# Changing a nanobody against an HTH lysR-type domain

The target is an HTH lysR-type domain-containing protein from Actinomycetes.

Target sequence: MSLTALRVFRAVAEQGTFTTAAASLGYTQSAVSRQIAAIERVAGAELLERRRDGVRLTAAGRVVMRCAAVVLDEIDATARELSGLPGEAGTVRLG

Starting nanobody, numbered sequentially along the chain: EVQLVESGGGLVQAGGSLRLSCVASGITLSLDLMAWYRQPPGNERDWVATIFESHTNYADSVKGRFTVSRDNAKNTLYLQMNSLEPEDTATYYCWDRDEGIWGQGTLVTVSS

The predicted pose of the binder on its target:
């Protein structure tokens, strides 16, 4: 289960359609569809219920969404923390 | 029947703040995936912010200025908007992603 798949899944869940999520992430709709299919295969369940006006989370989808929220927030927080480290000789990044 | 009703919109000067409310009836908001969208005049609806359980996520254009929160006791979703800019002018909608329902919208106008 890749970070890309988690980001795509969260975007689809949040924005309600594959088209809006694709536009937001800079992917094609087919790339988004492939990522959703991949994460559903790993989960062994449908994570999104396809509806006429978009998608909504299944029960399994809520479990994965909770995981995605925690993991992606931690990755982003780690990236911010690394950017703030004084690992450079005399360069101030945050200021 | 399930309804979402937004309120709190109005006219505000740039740099000002507004707090929008979205009151739900016919459903319990509890831990549902809820979102705020906005539709600028003559444009499509744009995603603004999402809350799922205790987790929040924001569009880049509003990060640091807007805060979404939920009061389960009042069955109400909030959007606190600070440091408003004219580009934030739009009709704001709440959306229950799990139920697939929209509110009627509340107009926010930010004057320069």
């Amino acid at each position: 289960m890749s970070l890309t798949a988690l980001r795509v899944f969260r975007a689809v869940a949040e924005q309600g359609t594959f088209t809006t999520a694709a536009a937001s992430l800079g992917y094609t709709q087919s790339a988004v569809s492939r990522q959703i299919a991949a994460i559903e295969r790993v989960a062994g369940a449908e994570l999104l219920e396809r509806r006429r006006d978009g998608v909504r989370l299944t029960a399994a989808g809520r479990v994965v969404m909770r995981c995605a929220a925690v993991v992606l927030d931690e990755i982003d927080a780690t990236a911010r923390e690394l950017s703030g480290l004084p690992g450079e000789a005399g360069t101030v990044r945050l200021g | 029947e399930v309804q979402l009703v937004e309120s709190g919109g109005g006219l505000v000067q740039a740099g000002g703040s507004l707090r929008l409310s979205c009151v739900a009836s016919g459903i319990t908001l509890s831990l549902d995936l809820m979102a705020w969208y906005r539709q600028p005049p003559g444009n499509e609806r744009d995603w603004v912010a999402t809350i799922f359980e205790s987790h929040t996520n924001y569009a880049d254009s509003v990060k640091g200025r807007f805060t979404v929160s939920r009061d389960n006791a009042k069955n109400t979703l909030y959007l606190q908007m600070n440091s408003l800019e004219p580009e934030d002018t739009a009709t704001y909608y709440c959306w229950d992603r799990d139920e697939g329902i929209w509110g009627q919208g509340t107009l926010v106008t930010v004057s320069s």

All structures and outcomes here are computed predictions, and none has been checked by experiment.

## His55Tyr + Asn57Gly

In the binder's CDR2 loop, His55 rests against target Ala69 and Val70, while Asn57 hydrogen-bonds to target Glu14. What happens when the first grows and the second loses its side chain?

Predicted binding is stronger, and both changes are kept. Tyr55 lies against the target's Arg10, Met65 and Ala69 and hydrogen-bonds to Glu14, which Gly57 only grazes. Binder Trp47 and Thr50 gain hydrogen bonds to the Glu14 backbone. Tyrosine's ring and hydroxyl seem suited to this partly oily, partly charged patch, though glycine may help by making room.

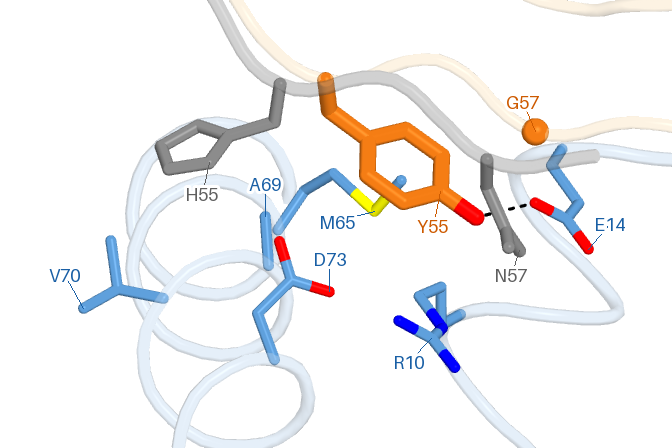
His55Tyr + Asn57Gly near target Arg10, Glu14, Met65 and Ala69, with old side chains gray, new ones orange and target residues blue. Here and below, any dashes link polar atoms that lie close in one sampled model; a bond that most other predictions lack is treated as absent in the text.

## Leu31Ile + Tyr55Gly

Binder Leu31, in CDR1, hydrogen-bonds through its backbone to target Arg62, and Tyr55 spans target Arg10, Glu14, Met65 and Ala69. How do isoleucine and glycine compare?

The mutant falls far behind the best design so far in the prediction, with no reliable binding position. Glycine can supply neither tyrosine's packing nor its side-chain hydrogen bond, a likely cost, although isoleucine may contribute.

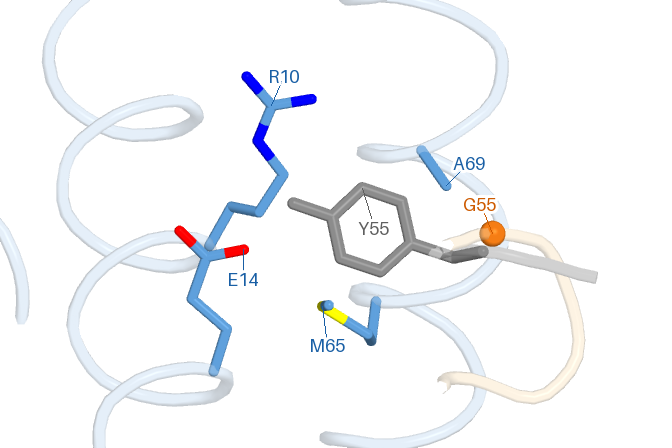
Tyr55Gly overlaid on the earlier pose, with target Arg10, Glu14, Met65 and Ala69.

## Phe52Tyr + Tyr55Ile

Phe52 in the binder's CDR2 nestles against target Leu57, Arg62 and Met65, and Tyr55 shares Met65 while bonding to Glu14. What follows from adding a hydroxyl at 52 and putting a branched aliphatic group at 55?

Predicted affinity decreases sharply, and the model cannot place the binder with confidence. Isoleucine cannot replace the bond to Glu14, and the added hydroxyl may fit poorly in a largely nonpolar spot.

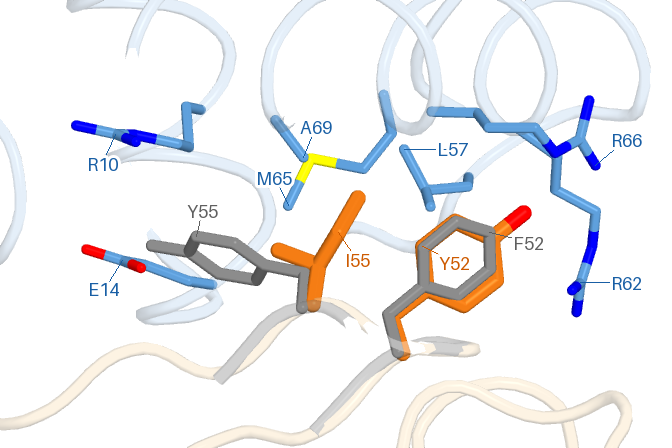
Phe52Tyr + Tyr55Ile overlaid on the earlier pose, with target Glu14, Leu57, Arg62 and Met65.

## Glu53Asp + Asp98Thr

Binder Glu53 forms a salt bridge with target Arg66. Asp98, in CDR3, forms one with target Arg62 and makes backbone hydrogen bonds to target Arg51 and Arg56. What is the effect of shortening one acid and neutralizing the other?

Predicted binding is much weaker, and no dependable arrangement emerges. Threonine cannot form a salt bridge, and the shorter aspartate may struggle to reach Arg66.

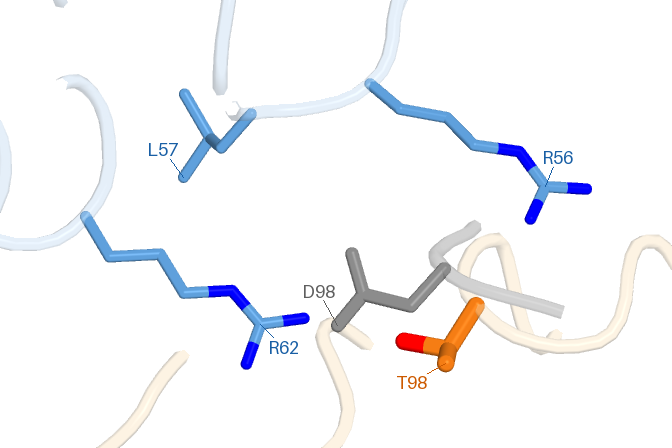
Asp98Thr beside target Arg56, Leu57 and Arg62.

## Gly57Ser + Asp98Asn

Binder Gly57 only brushes target Glu14, while Asp98 pairs with target Arg62. How does the design respond to a small hydroxyl side chain and a neutral amide?

It comes out far behind in the prediction. Ser57 gains a hydrogen bond to Glu14, and binder Tyr55 gains one to target Arg10. Asn98 keeps the backbone bond to target Arg56 but loses both the bond to Arg51 and the salt bridge. Since asparagine is close to aspartate in shape, the missing charge is a plausible cause, though serine is not cleared.

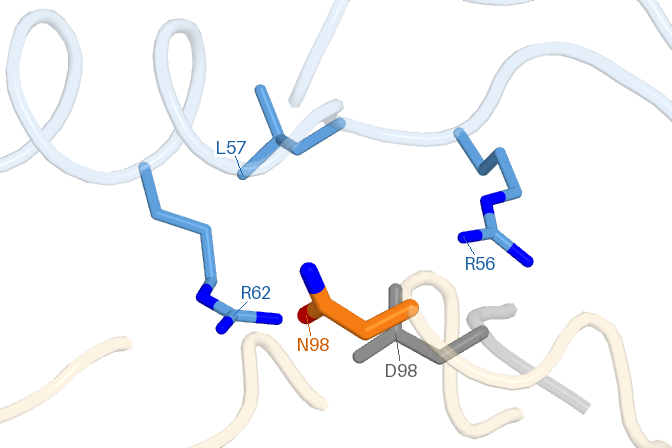
Asp98Asn beside target Arg56, Leu57 and Arg62.

## Phe52Leu + Arg97Asn

Binder Phe52 covers target Leu57, Arg62 and Met65. Arg97, in CDR3, hydrogen-bonds to the backbone of target Ala13 and Glu14 and lies along Gly16, Val55 and Arg56. What do smaller side chains do here?

Predicted affinity decreases. Leu52 retains only Met65. Asn97 bonds to the backbone of target Val55 and Leu57 and still touches Arg56, but no longer reaches Ala13 or Glu14. Binder Trp95 also leaves target Asp53. Reduced reach at either position could explain the decline.

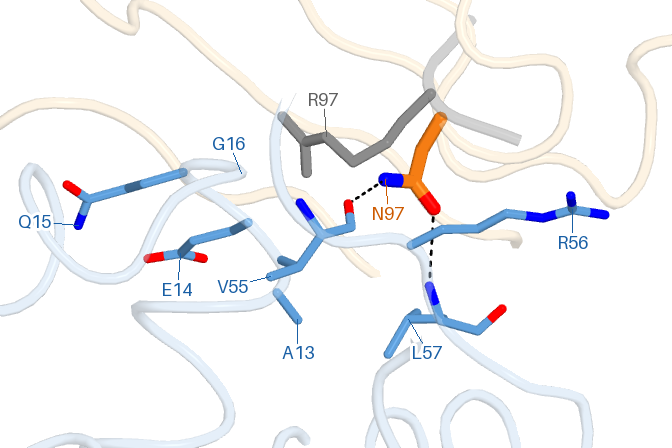
Arg97Asn with target Ala13, Glu14, Val55, Arg56 and Leu57.

## Leu33Val + Glu53Thr

Leu33 in the binder's CDR1 touches target Leu57, and binder Glu53 pairs with target Arg66. How do two short, branched replacements fare?

Predicted binding is far weaker, with no trustworthy placement. Threonine gives up the charge that complements Arg66, and valine may fall short of Leu57. Their effects cannot be separated.

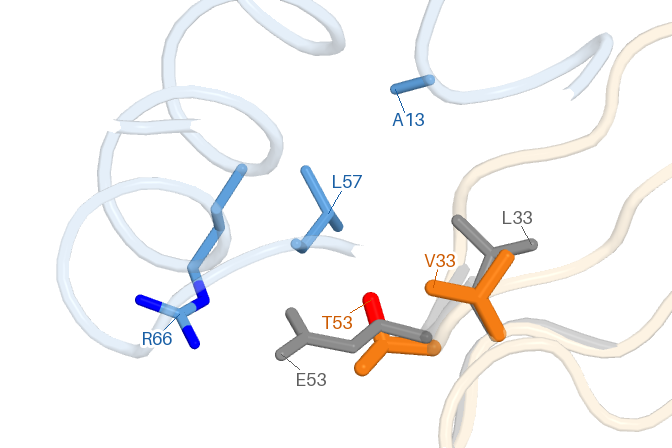
Leu33Val + Glu53Thr overlaid on the earlier pose, with target Ala13, Leu57 and Arg66.

## Phe52Leu + Asp98Ile

Binder Phe52 and Asp98 both meet target Arg62, one by packing and the other by charge. What if both become aliphatic?

The prediction puts this mutant far behind and leaves its position uncertain. Arg62 would lose its neighboring ring and its acidic partner together, and isoleucine offers nothing to a positive charge.

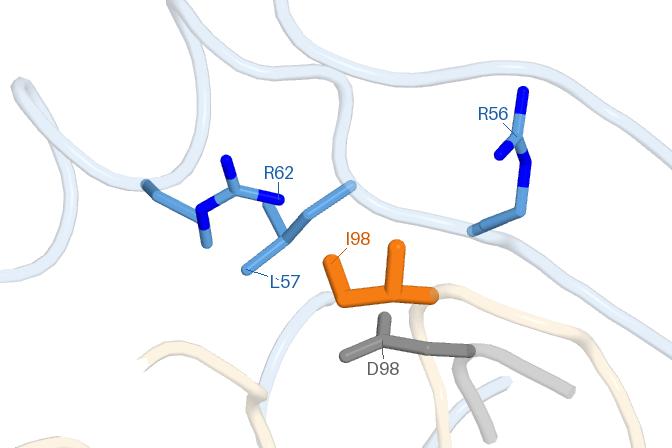
Asp98Ile beside target Arg56, Leu57 and Arg62.

## Arg97Gln + Glu99Arg

Binder Arg97 bonds to the backbone of target Ala13 and Glu14, whereas Glu99 only skims target Arg51. What comes of rearranging the charges in CDR3?

Predicted affinity increases, making this the best design so far. Gln97 hydrogen-bonds to the backbone of target Ala13, Val55 and Leu57 and rests against Val55 and Arg56. Arg99 only grazes target Asp53, with which binder Trp95 loses contact. Glutamine can both donate and accept hydrogen bonds, and seems long enough to link the target's helix and strand. Arg99 could also help through longer-range attraction to Asp53.

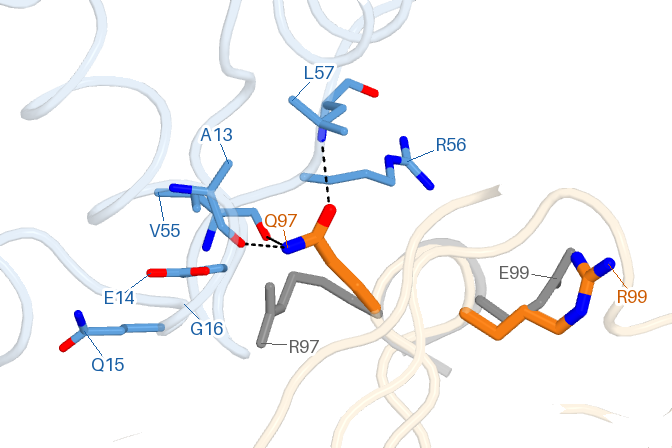
Arg97Gln + Glu99Arg with target Ala13, Glu14, Val55, Arg56 and Leu57.

## Phe52Trp + Tyr55Met

Binder Phe52 now sits against target Arg62 and Met65, and Tyr55 still bonds to target Glu14 amid Arg10, Met65 and Ala69. How do a larger ring and a flexible chain compare?

Against the design carrying Gln97 and Arg99, predicted binding is much weaker, and no convincing complex forms. Methionine lacks tyrosine's flat face and hydroxyl, while tryptophan may be too bulky for its site.

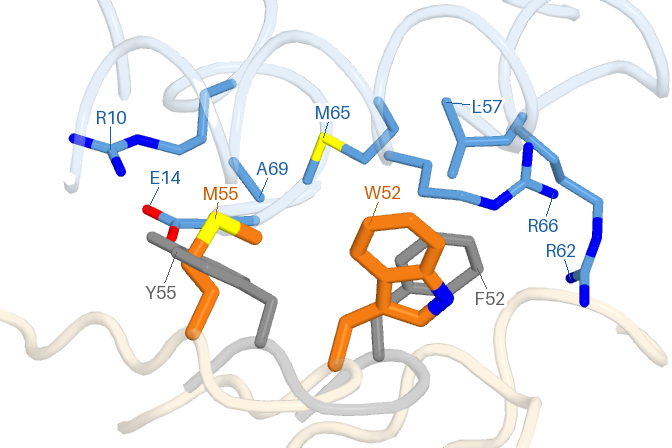
Phe52Trp + Tyr55Met with target Arg10, Glu14, Arg62, Met65 and Ala69.

## Asp32Gly + Phe52Leu

Asp32 in the binder's CDR1 makes only glancing contact with target Arg62, while Phe52 presses against Arg62 and Met65. What happens when both shrink?

Predicted affinity drops steeply. Gly32 remains marginal, Leu52 touches only Met65, and binder Leu31 loses its backbone bond to Arg62. Binder Gln97 shifts its packing from target Val55 to Leu57. A looser hold on Arg62 is a reasonable explanation, perhaps compounded by the lost negative charge and a more flexible CDR1.

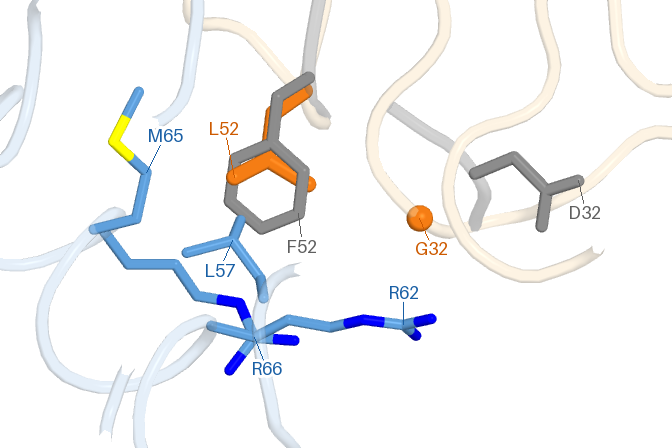
Asp32Gly + Phe52Leu with target Leu57, Arg62, Met65 and Arg66.

## Phe52Tyr + Gly57Ala

Binder Phe52 lies on target Arg62 and Met65, and Gly57 sits at the edge of target Glu14. What difference do an extra hydroxyl and an extra methyl make?

The mutant lands far behind in the prediction, without a credible binding position. Either addition might crowd the interface, or alanine might restrict a backbone shape that glycine allows. No contacts are available to decide.

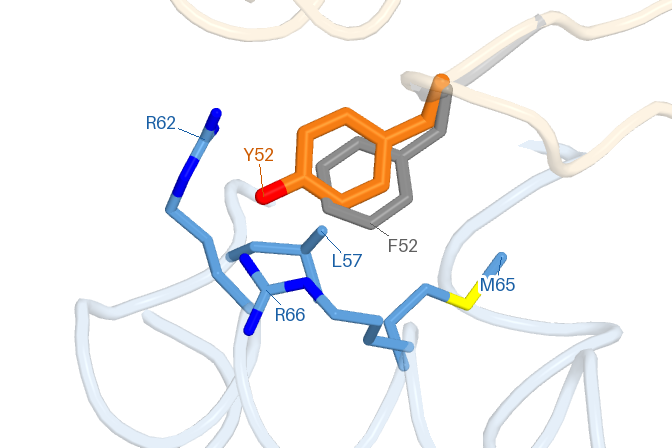
Phe52Tyr overlaid on the earlier pose, with target Leu57, Arg62, Met65 and Arg66.

## Phe52Met + Arg99Trp

Binder Phe52 contacts target Arg62 and Met65, while Arg99 is only just in touch with target Asp53. What results from removing a ring at one site and adding one at the other?

Predicted binding weakens greatly, and the model settles on no clear placement. Methionine may not reproduce phenylalanine's rigid packing surface, and tryptophan swaps a charge for bulk near an acidic residue.

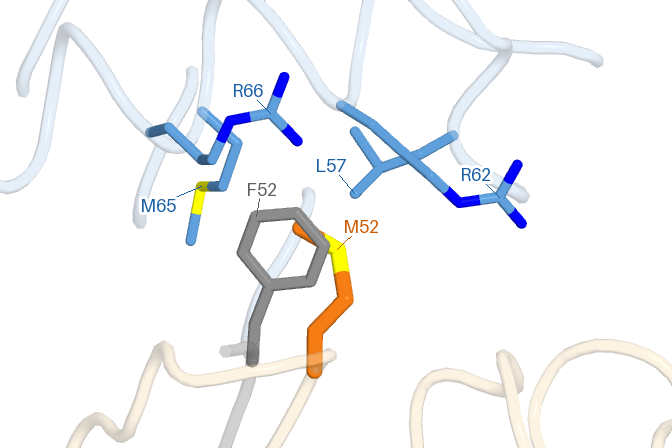
Phe52Met with target Leu57, Arg62, Met65 and Arg66.

## Ser54Asp + Gly100Gln

Ser54 in the binder's CDR2 has no lasting contact with the target, and Gly100 in CDR3 hardly meets target Asp53. How do an acid and an amide fare there?

This mutant comes out ahead in the prediction, and both changes are carried forward. Gln100 rests against target Arg51 and hydrogen-bonds to the backbone of target Val55. Binder Trp95 regains contact with Asp53, and binder Trp102 hydrogen-bonds to it. Glutamine appears to extend the interface along this loop and strand. Asp54 makes no steady contact, but an electrostatic contribution remains possible.

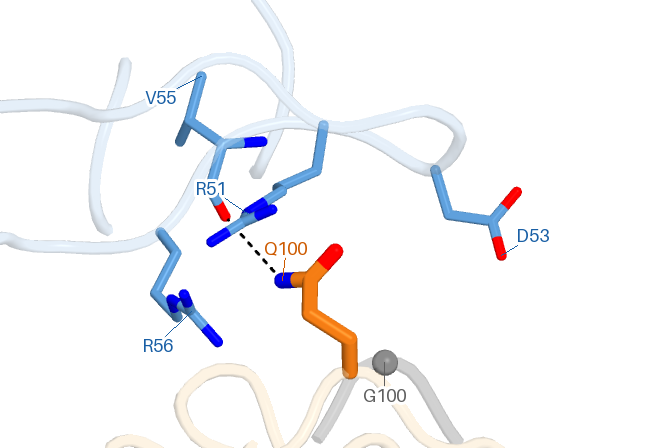
Gly100Gln with target Arg51, Asp53, Val55 and Arg56.

## Leu33Trp + Phe52Trp

Binder Leu33 now lightly brushes target Ala13, Leu57 and Arg62, beside Phe52 on target Arg62 and Met65. What does tryptophan do at both positions?

Predicted affinity is far lower than for the design carrying Asp54 and Gln100. Trp33 bonds to the Ala13 backbone and lies against Ala13, Leu57 and Met65, while Trp52 adds target Arg66. However, the binder loses Leu31's bond to Arg62, Glu53's packing against Arg66 and Tyr55's against target Arg10. The large rings probably gain their contacts by displacing their neighbors.

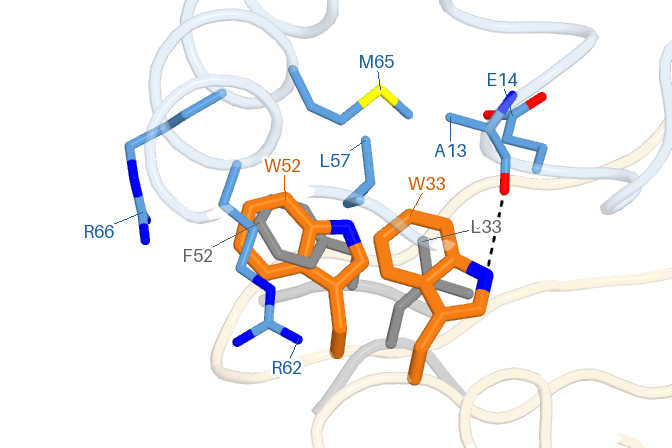
Leu33Trp + Phe52Trp with target Ala13, Leu57, Arg62, Met65 and Arg66.

## Leu33Ala + Gln97Asn

Binder Leu33 skims target Ala13, Leu57 and Arg62, and Gln97 bonds to the backbone of target Ala13, Val55 and Leu57. What is the effect of shortening both?

Predicted binding is much weaker. Ala33 only grazes Arg62, and Asn97 keeps just the bond to Val55. Binder Asp98 loses its backbone bond to target Arg56, and Trp95 and Trp102 let go of target Asp53. Asparagine again seems too short to reach Ala13, while alanine may leave a gap.

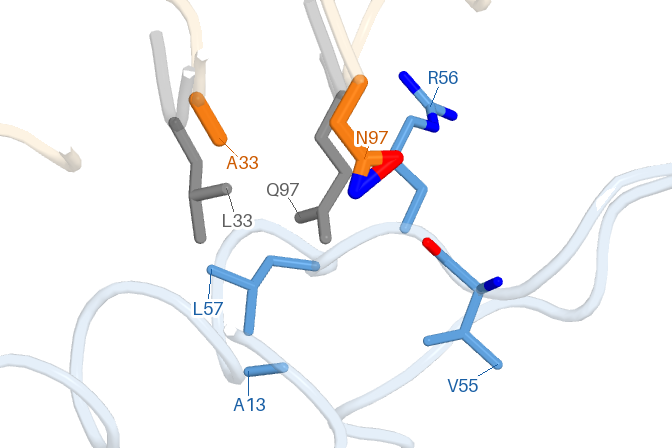
Leu33Ala + Gln97Asn with target Ala13, Val55, Arg56 and Leu57.

## Leu31Val + Tyr55Glu

Binder Leu31 makes its backbone bond to target Arg62, and Tyr55 covers target Arg10, Met65 and Ala69 while bonding to Glu14. How do valine and an acid compare?

Predicted affinity decreases greatly, and the binder's position becomes unreliable. Glutamate might pair with Arg10, but it removes the ring and puts a negative charge near Glu14. Valine's share is unknown.

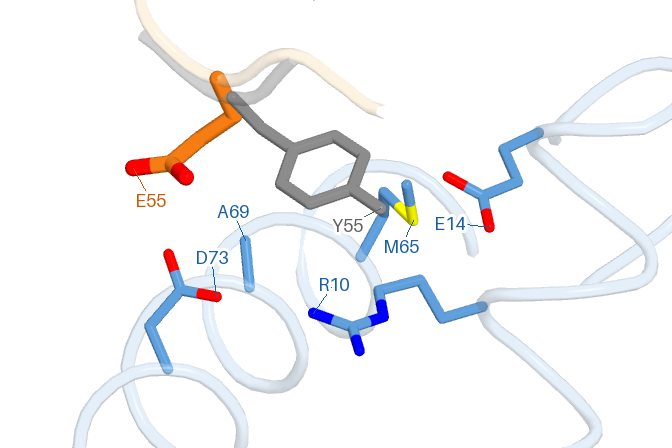
Tyr55Glu overlaid on the earlier pose, with target Arg10, Glu14, Met65, Ala69 and Asp73.

## What the predictions favor against this target

The best design overall carries Ser54Asp + His55Tyr + Asn57Gly + Arg97Gln + Glu99Arg + Gly100Gln. Its predicted binding is much stronger than the starting nanobody's, and its interface is modelled with confidence.

Final sequence: EVQLVESGGGLVQAGGSLRLSCVASGITLSLDLMAWYRQPPGNERDWVATIFEDYTGYADSVKGRFTVSRDNAKNTLYLQMNSLEPEDTATYYCWDQDRQIWGQGTLVTVSS

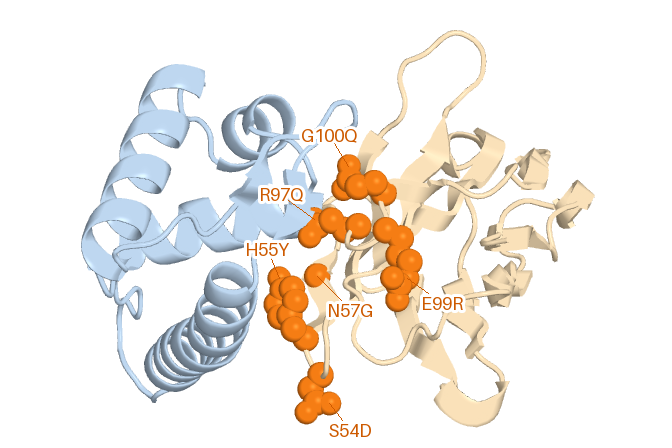
The final complex, with the target pale blue, the binder pale orange and side chains that differ from the start as orange spheres.

Every change came paired with another, so individual preferences are inferences. Against the target's helices, the predictions favor phenylalanine at binder position 52, packing on Arg62 and Met65, and tyrosine at 55, covering Arg10, Met65 and Ala69 while bonding to Glu14. Glycine at 57 and a medium-sized leucine at 33 accompany them. The binder's Tyr37, Trp47 and Thr50, never varied, bond to the backbone of target Glu14 or Gln15.

The target's arginines call for acidic partners: binder Glu53 for Arg66 and Asp98 for Arg62, which binder Leu31 also holds through its backbone. Along the target's strand, the predictions favor glutamines at binder positions 97 and 100, long enough to bond to exposed backbone, with binder Trp95 and Trp102 meeting target Asp53.

The changes to avoid are replacing Phe52 or Tyr55, neutralizing either salt bridge, shortening position 97 to asparagine, and crowding positions 33 and 52 with large rings, whose extra contacts can come at the expense of existing ones.